# Designing a Minibinder for an Acyl Carrier Protein, Swap by Swap

The target is an acyl carrier protein from Actinomycetes, possibly one domain of a longer chain. Proteins of this family ferry growing acyl chains on a flexible arm attached to a conserved serine.

Target sequence: MLVSDRLRRVFIAALELEEDVEVLELRHGGHPRWDSLGHLALLVAIEDEFEVEIDSEQLISIDSFPMALKILADLGIADHAGSSKSSGVESPPL

The binder is a 68-residue helical minibinder.

Starting binder sequence: SRAEIIRRLVEAGIETLRELGDPEYIYFEEKAKENIEEAFEEFLSYMLIQYGDILKELYKEVIREERQ

Co-folded model of the target and the binder:
């Protein structure tokens, strides 16, 4: 299952949204379910689903579904984890 | 309910701070009497920075009890 599909399910469950919600339109402080309590609920649910730790600075930056995806990617959670595997790849010089 | 979850989190957090010996529980007790929702906002900010793992566990516990 795609990380985006998993994250969508987390948003719906944590914020108690309807299944047909447009997650790309959700904003922290914009949607009534995504207030401070909802933000904490989302934090806990994301950490549990993806087995990651999100610090307060990262949590502040998660103001939308795309930003939550970005934070997960920064933590190494992507469809093909192990992003540092290609650090020795033959990248062309500039 | 949201209101009940907020109240229970603030109350549990105040008790936890007291058990940890953190004198900020005094401030939060007074703030909660004045305005529970403002107390919750300040409580979240403080706990996320100082006791992030504890806050997350308190939240899980409160939600578990609410969903009984």
């Amino acid at each position: 299952m795609l990380v985006s599909d998993r994250l969508r399910r987390v948003f719906i469950a944590a914020l108690e949204l309807e299944e047909d919600v447009e997650v790309l339109e959700l904003r922290h402080g914009g949607h009534p379910r995504w207030d401070s309590l909802g933000h904490l609920a989302l934090l806990v649910a994301i950490e549990d689903e993806f087995e990651v730790e999100i610090d307060s600075e990262q949590l502040i930056s998660i103001d939308s579904f795309p930003m939550a995806l970005k934070i997960l990617a920064d933590l190494g959670i992507a469809d093909h984890a192990g992003s540092s595997k290609s650090s020795g790849v033959e990248s062309p010089p500039l | 309910s949201r209101a009940e979850i907020i109240r229970r989190l603030v109350e549990a957090g105040i008790e936890t701070l007291r058990e940890l010996g953190d004198p900020e529980y005094i401030y939060f007790e007074e703030k909660a009497k004045e305005n529970i929702e403002e107390a919750f906002e300040e409580f979240l900010s403080y706990m996320l920075i100082q006791y992030g793992d504890i806050l997350k566990e308190l939240y899980k516990e409160v939600i578990r009890e609410e969903r009984q």

Every structure and every effect on binding described here is the output of a prediction model; none has been measured in a laboratory.

The site centers on a target helix running from S36 through L37, L40, A41, L43 and V44 to E47. On one side lies a loop with R33 and D35; on the other, a second patch made of I54, D55, S56, L59 and I60. It is a greasy surface with acidic residues around it.

The starting binder meets it with three helices. From helix 1, binder R2 forms a salt bridge with target D35, and binder I5 rests against L37. From helix 3, binder F40 covers S36 and L37, E41 hydrogen-bonds to S36, L44 touches S36, and L48 reaches L59. From helix 4, binder L55 meets L40, K56 pairs with E47, Y59 spans L37, L40, A41 and V44, and K60 pairs with D48.

Each step below changes one or two binder residues in the reference, the best design so far. A swap is kept only if the prediction improves.

## I5L/L44V

Is the I5L/L44V variant worse at binding the target than the reference?

Result: Yes, it is predicted to be worse, so the reference stays as it is.

In helix 1, binder L5 keeps the contact with target L37 that I5 had. In helix 3, V44 still touches S36 and adds L40, while the unchanged binder L48 gains I60. Nothing is visibly lost, so the contacts don't explain the decline, and the pair can't be split into separate effects.

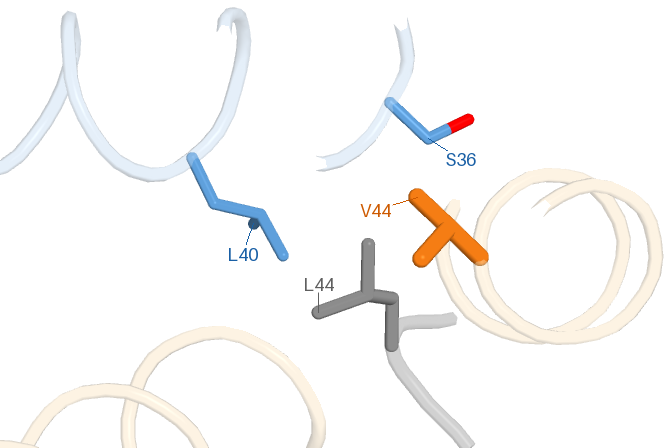
Close-up of L44V near target S36 and L40, with the old side chain in gray, the new one in orange and the target's residues in blue. The close-ups each come from a single predicted structure, whose polar contacts are dashed; a bond that most other predictions lack is treated as absent in the text.

## Y59S/K60R

Can Y59S/K60R be regarded as beneficial for engagement of the target?

Result: No, the model expects it to be detrimental. The reference is unchanged.

Both residues sit in helix 4. Binder Y59 covers target L37, L40, A41 and V44, whereas S59 only grazes L40 and V44. R60 keeps its contact with V44 but trades K60's salt bridge with D48 for one with E47. The whole binder also shifts, costing L55 its contact with L40. A likely reason is that small, polar serine can't replace a large aromatic ring on a greasy surface, though R60 may contribute.

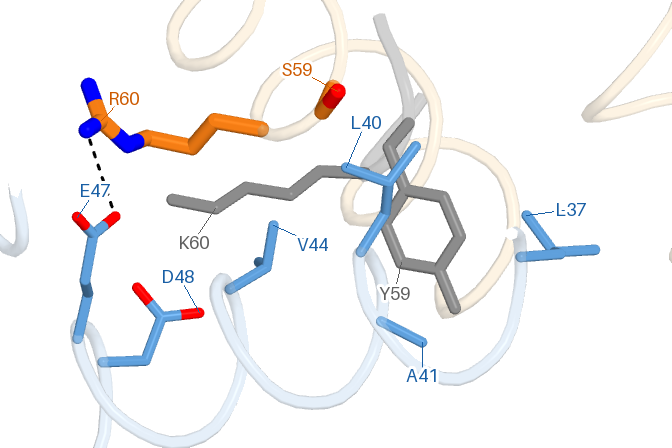
Close-up of Y59S and K60R beside target L37, L40, A41, V44, E47 and D48.

## L44F/L55I

Would L44F/L55I be considered an affinity-maturing change?

Result: No, it is predicted to erode affinity, and neither swap is kept.

In helix 3, binder F44 reaches further than L44 did, touching target H39 and L40 as well as S36. In helix 4, I55 holds the same contact with L40 as L55. Binder L48 also gains S56 and I60. More contact, then, but a poorer prediction. One possible cost is that binder E41 now lies close to target D35, and two negative charges repel.

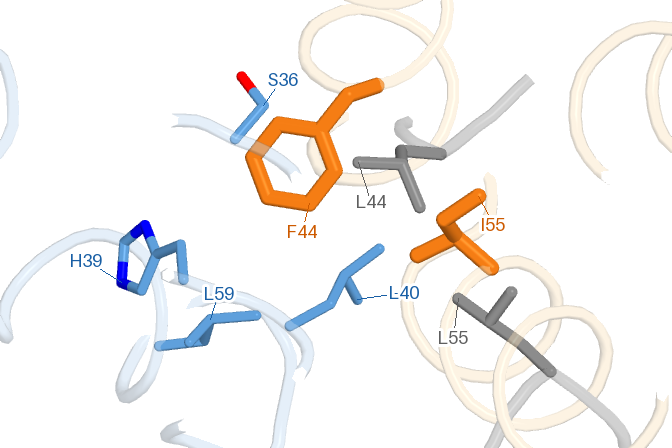
Close-up of L44F and L55I with target S36, H39, L40 and L59.

## K56I/K60Y

Classify the effect of K56I/K60Y on binding to the target as increased, decreased, or unchanged.

Result: Decreased, and by a large margin in the prediction. The reference stands.

These helix 4 lysines face the acidic end of the site. Binder K56 pairs with target E47 and lies along L43 and V44; K60 pairs with D48 and touches V44. After the swaps, I56 and Y60 each touch only V44, and both salt bridges are gone. Losing two positive charges beside two acids probably accounts for much of the drop, but the step doesn't show which lysine matters more.

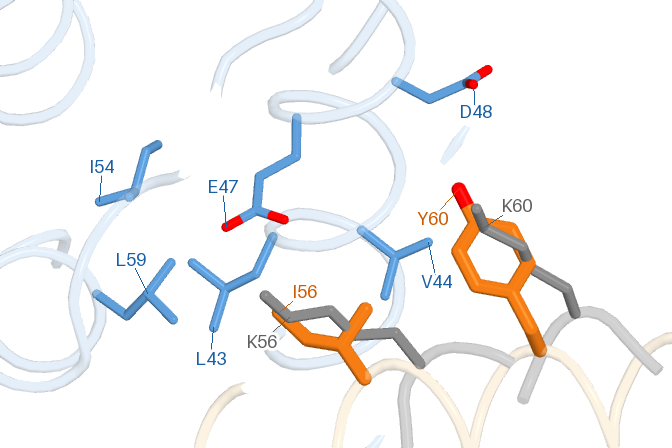
Close-up of K56I and K60Y around target L43, V44, E47, D48, I54 and L59.

## L48F/L55V

What's the binding verdict on L48F/L55V?

Result: Unfavorable: weaker binding is predicted, so both swaps are dropped.

In helix 3, binder L48 rests on target L59. The larger F48 leaves L59 and turns to L43, D55 and S56. In helix 4, V55 loses the hold on L40 that L55 had. Valine's shorter side chain may simply not reach, while the ring at position 48 is an equally open suspect.

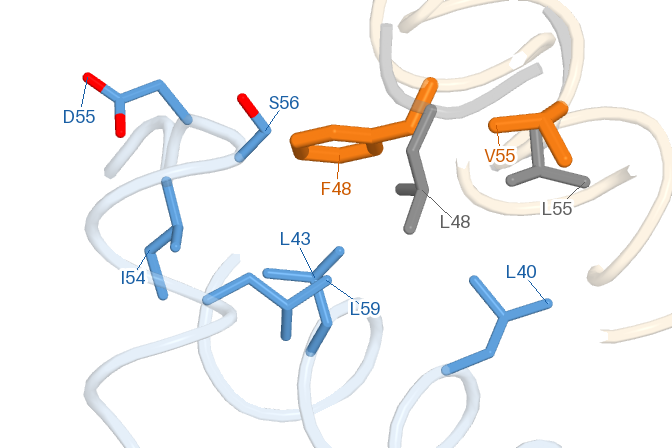
Close-up of L48F and L55V near target L40, L43, I54, D55, S56 and L59.

## D22N/I49L

Is the D22N/I49L variant worse at binding the target than the reference?

Result: No, it is predicted to be equivalent, and the reference carries on without it.

Binder D22 lies in a loop away from the target, and N22 makes no contact either. I49, in helix 3, sits at the margin of the interface, just brushing target S56; L49 brushes S56 and I60. Exchanging one greasy side chain for another of the same size at the edge plausibly changes little.

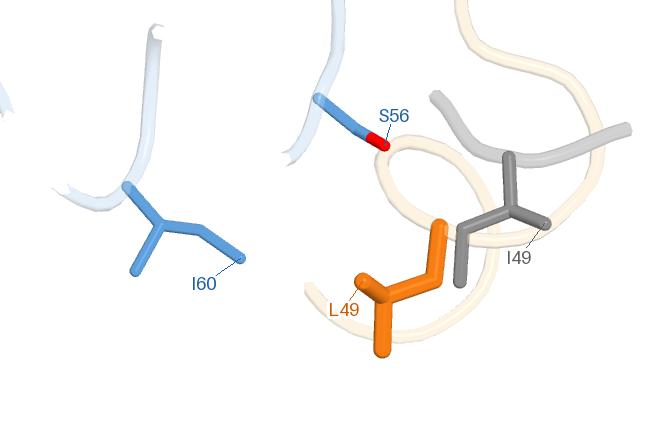
Close-up of I49L with target S56 and I60.

## R2Y

Can R2Y be regarded as beneficial for engagement of the target?

Result: No, it is predicted to be detrimental. R2 stays.

This swap stands alone, so the effect belongs to it. Binder R2, near the start of helix 1, forms a salt bridge with target D35 and lies against L37. Y2 still touches both residues and makes a hydrogen bond to D35, but it carries no positive charge. The inference is that a neutral partner for an acidic residue is a weaker substitute here.

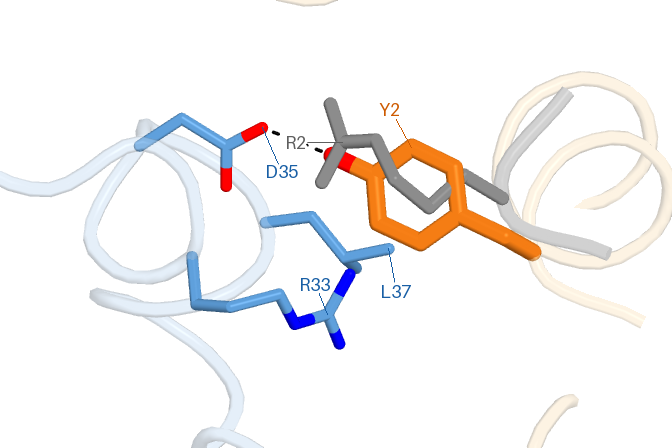
Close-up of R2Y with target R33, D35 and L37.

## R67M

Would R67M be considered an affinity-maturing change?

Result: No, affinity stays flat in the prediction, and the reference is left alone.

Binder R67 sits near the far end of helix 4, where it has no lasting contact with the target. M67 has none either. Removing a charge that has no partner would be expected to matter little.

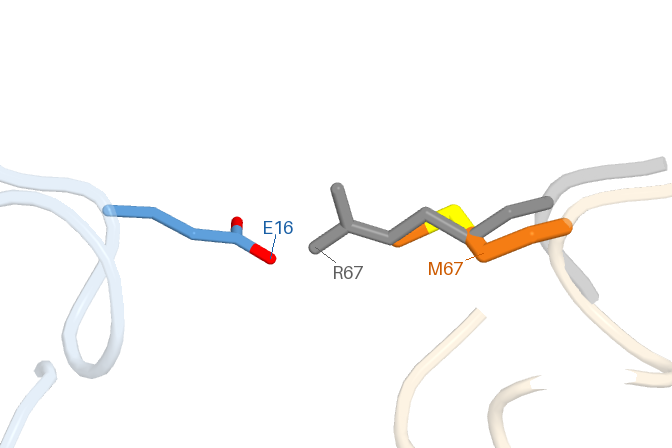
Close-up of R67M, with target E16 drawn.

## F40Y/L58I

Classify the effect of F40Y/L58I on binding to the target as increased, decreased, or unchanged.

Result: Unchanged, as far as the model can tell. The swaps aren't carried forward.

In helix 3, binder F40 lies over target S36 and L37; Y40 gives that up for a hydrogen bond to D35. L58, in helix 4, is away from the target before and after. Around them, binder E41 drifts near D35 yet bonds to the backbone of S36, I6 picks up L37, and I5 lets go of it. Gains and losses seem to balance, which suggests that tyrosine's added polar group can be tolerated here.

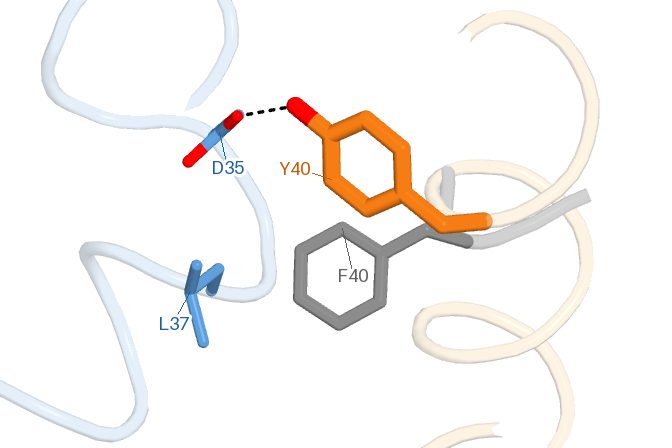
Close-up of F40Y with target D35 and L37, the old binder laid onto the new pose.

## Y59I

What's the binding verdict on Y59I?

Result: Unfavorable: much weaker binding is predicted, and Y59 remains.

Here position 59 changes alone. Binder I59 keeps target L40 and V44 but loses L37 and A41. The binder shifts as well: L48 comes away from L59 and L55 from L40, while L44 gains L40. Isoleucine is greasy but has no ring, so greasiness alone doesn't seem to be enough; the size and breadth of the aromatic side chain probably help hold the helix in place.

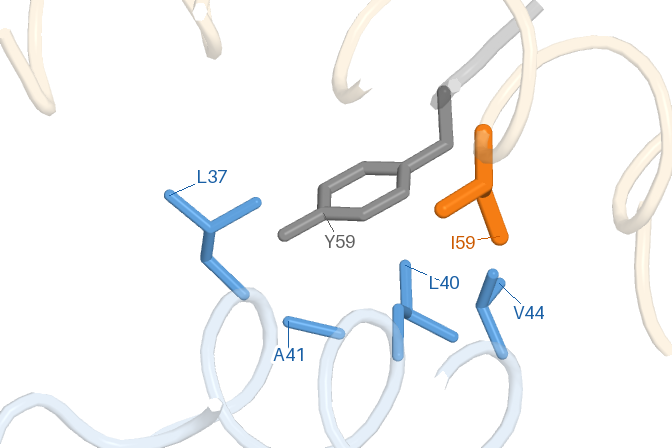
Close-up of Y59I with target L37, L40, A41 and V44.

## I6L/G52I

Is the I6L/G52I variant worse at binding the target than the reference?

Result: No, it is predicted to be better. Both swaps are carried forward, and this design becomes the reference.

In helix 1, binder I6 only skims target L37, and L6 doesn't touch the target at all. In helix 4, G52 has no side chain to offer, while I52 settles against D55 and S56. That new greasy contact is the likelier source of the gain, but the swaps were made together, so the split remains unproven.

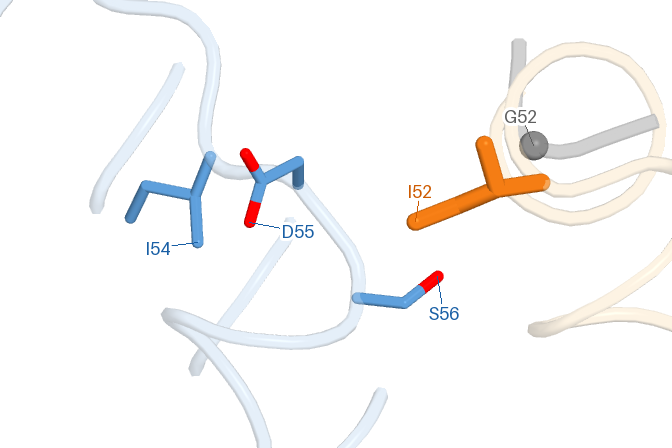
Close-up of G52I with target I54, D55 and S56.

## L9Q/E41I

Can L9Q/E41I be regarded as beneficial for engagement of the target?

Result: No, it is predicted to be strongly detrimental. The reference keeps L9 and E41.

In the reference, binder L9 in helix 1 lies at the fringe of target L37 and L40, and E41 in helix 3 hydrogen-bonds to S36. The variant's placement on the target is too uncertain to read any new contacts. One swap puts a polar group beside greasy residues and the other removes a polar partner for S36; either or both could be to blame.

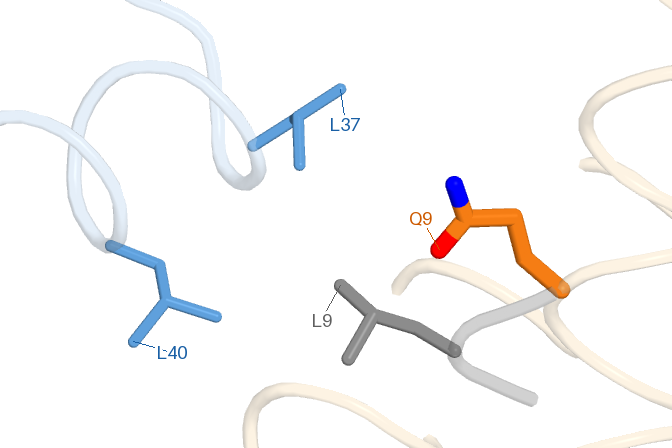
Close-up of L9Q with target L37 and L40, the variant laid onto the earlier design's pose.

## F43W/I49M

Would F43W/I49M be considered an affinity-maturing change?

Result: Yes, it is predicted to mature affinity. Both swaps join the reference.

Both residues are in helix 3. Binder F43 doesn't touch the target, and neither does W43. I49 brushes target S56, a touch that M49 gives up. The contacts therefore don't explain the improvement. An effect within the binder itself is possible, but nothing here demonstrates it.

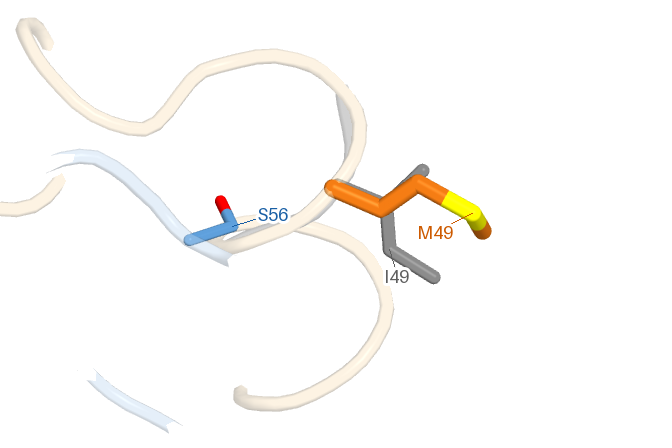
Close-up of I49M with target S56.

## R2Y/Y59L

Classify the effect of R2Y/Y59L on binding to the target as increased, decreased, or unchanged.

Result: Decreased, with a large predicted loss. The reference stands.

In the reference, binder R2 pairs with target D35 and touches L37, despite lying near the like-charged R33. Y59 covers L40, A41 and V44. With both replaced, the model no longer settles on a reliable placement, so the new contacts can't be read. The loss fits the earlier steps, where R2Y and Y59I each hurt the prediction alone: a charge and an aromatic ring disappear together.

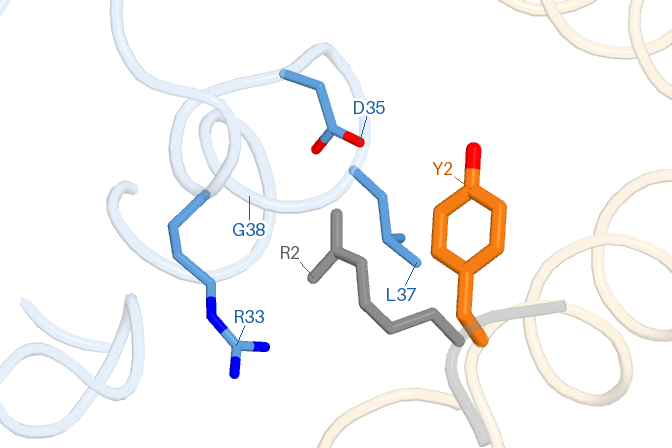
Close-up of R2Y with target R33, D35, L37 and G38.

## L44V/Q50N

What's the binding verdict on L44V/Q50N?

Result: Unfavorable: weaker binding is predicted, and neither swap is kept.

Both positions are in helix 3. Binder L44 touches target S36, and this time V44 holds nothing steadily. Q50 is clear of the target, as is N50. Valine's smaller side chain may leave the surface less well covered, though Q50N can't be ruled out as a contributor.

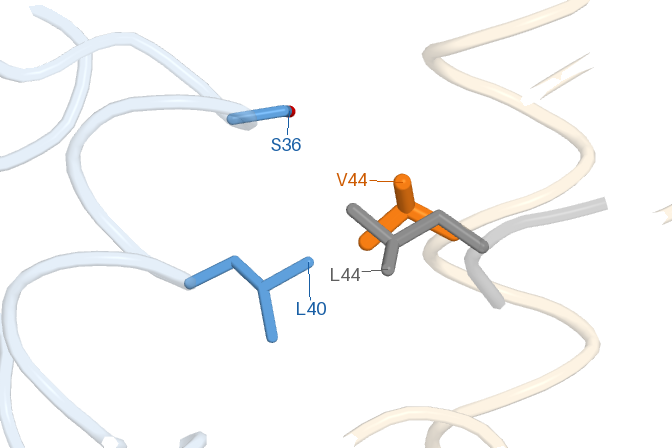
Close-up of L44V with target S36 and L40.

## E41K

Is the E41K variant worse at binding the target than the reference?

Result: Yes, it is predicted to be worse, so E41 stays.

This is a single swap in helix 3. Binder E41 hydrogen-bonds to target S36; K41 merely grazes it. The neighboring binder L44 gains a contact with L40, which evidently doesn't make up the difference. The lost hydrogen bond is the simplest explanation.

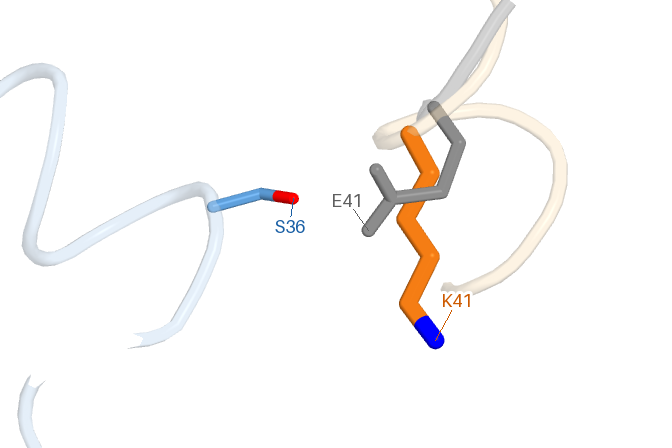
Close-up of E41K with target S36.

## L48V

Can L48V be regarded as beneficial for engagement of the target?

Result: Yes, it is predicted to be beneficial. V48 is carried forward in a new reference.

This helix 3 swap also stands alone. The binder's backbone at position 48 bonds to target S56 both before and after. L48's side chain rests on L59; V48 keeps that contact and adds S56 and I60. A smaller greasy side chain may let the surfaces sit together more snugly here.

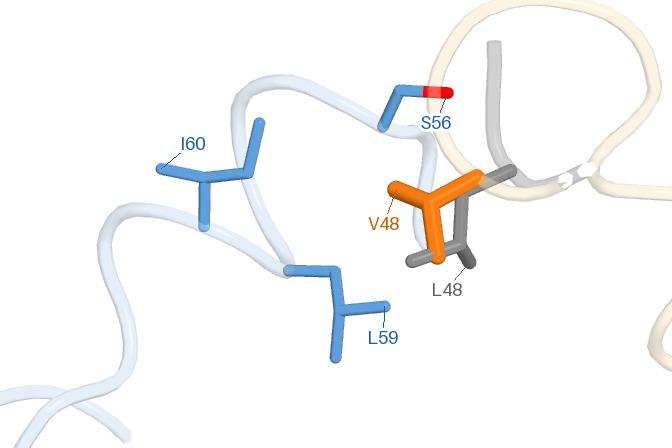
Close-up of L48V with target S56, L59 and I60.

## E41R/K60E

Would E41R/K60E be considered an affinity-maturing change?

Result: No, it is predicted to erode affinity severely. Neither swap is kept.

Binder E41 in helix 3 bonds to target S36, and K60 in helix 4 rests on V44. Both charges are reversed, and the variant has no dependable placement from which to read contacts. E60 would bring a negative charge toward the acidic E47 and D48, a plausible source of repulsion, while R41 gives up the glutamate that serves S36. Their shares can't be separated.

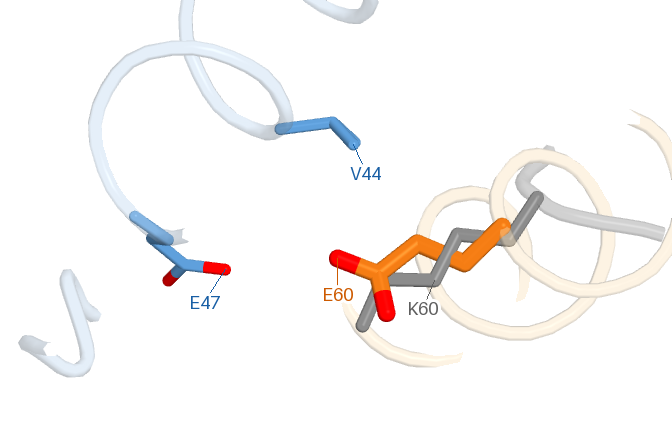
Close-up of K60E with target V44 and E47.

## The final design

The best design overall is the one reached with L48V. It carries I6L, G52I, F43W, I49M and L48V, and is predicted to bind far better than the starting binder.

Final binder sequence: SRAEILRRLVEAGIETLRELGDPEYIYFEEKAKENIEEAFEEWLSYMVMQYIDILKELYKEVIREERQ

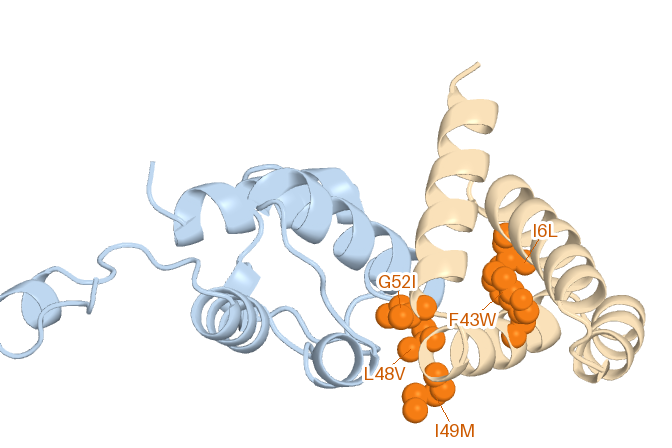
The whole final complex, with the target in pale blue, the binder in pale orange and the side chains that differ from the start as orange spheres.

## What this target wants from a binder

The predictions favor a large aromatic side chain at binder position 59, over target L40, A41 and V44. Isoleucine there is much worse by itself, and serine and leucine both appear in losing pairs. Keep the tyrosine.

They also favor charges that match the target's rim. Binder R2 suits D35, and tyrosine is a poorer stand-in. Lysines at 56 and 60 suit the acidic end near E47 and D48; every replacement tried there loses, though always as part of a pair. At position 41, glutamate serves S36 best among the residues tried: lysine is worse alone, and isoleucine and arginine appear in pairs that fare much worse.

Around S56, L59 and I60, compact greasy side chains look best. Valine at 48 is the clearest gain, since it was tested alone, while phenylalanine there sits in a losing pair. Isoleucine at 52 probably helps by filling a space glycine left empty, but it arrived with I6L.

Leucine remains the safest choice at 44 and 55, where the alternatives tried all fall in losing pairs. Position 40 seems more forgiving, accepting phenylalanine or tyrosine. Positions far from the target, such as 22 and 67, offer little to gain from the swaps tried. Yet F43W/I49M is a reminder that a pair can improve the prediction without adding any contact with the target.

What to avoid, then, is shrinking the aromatic at 59, removing or reversing the charges that face the target's rim, and assuming that more contact means better binding: L44F/L55I gains contacts and is still predicted to be worse.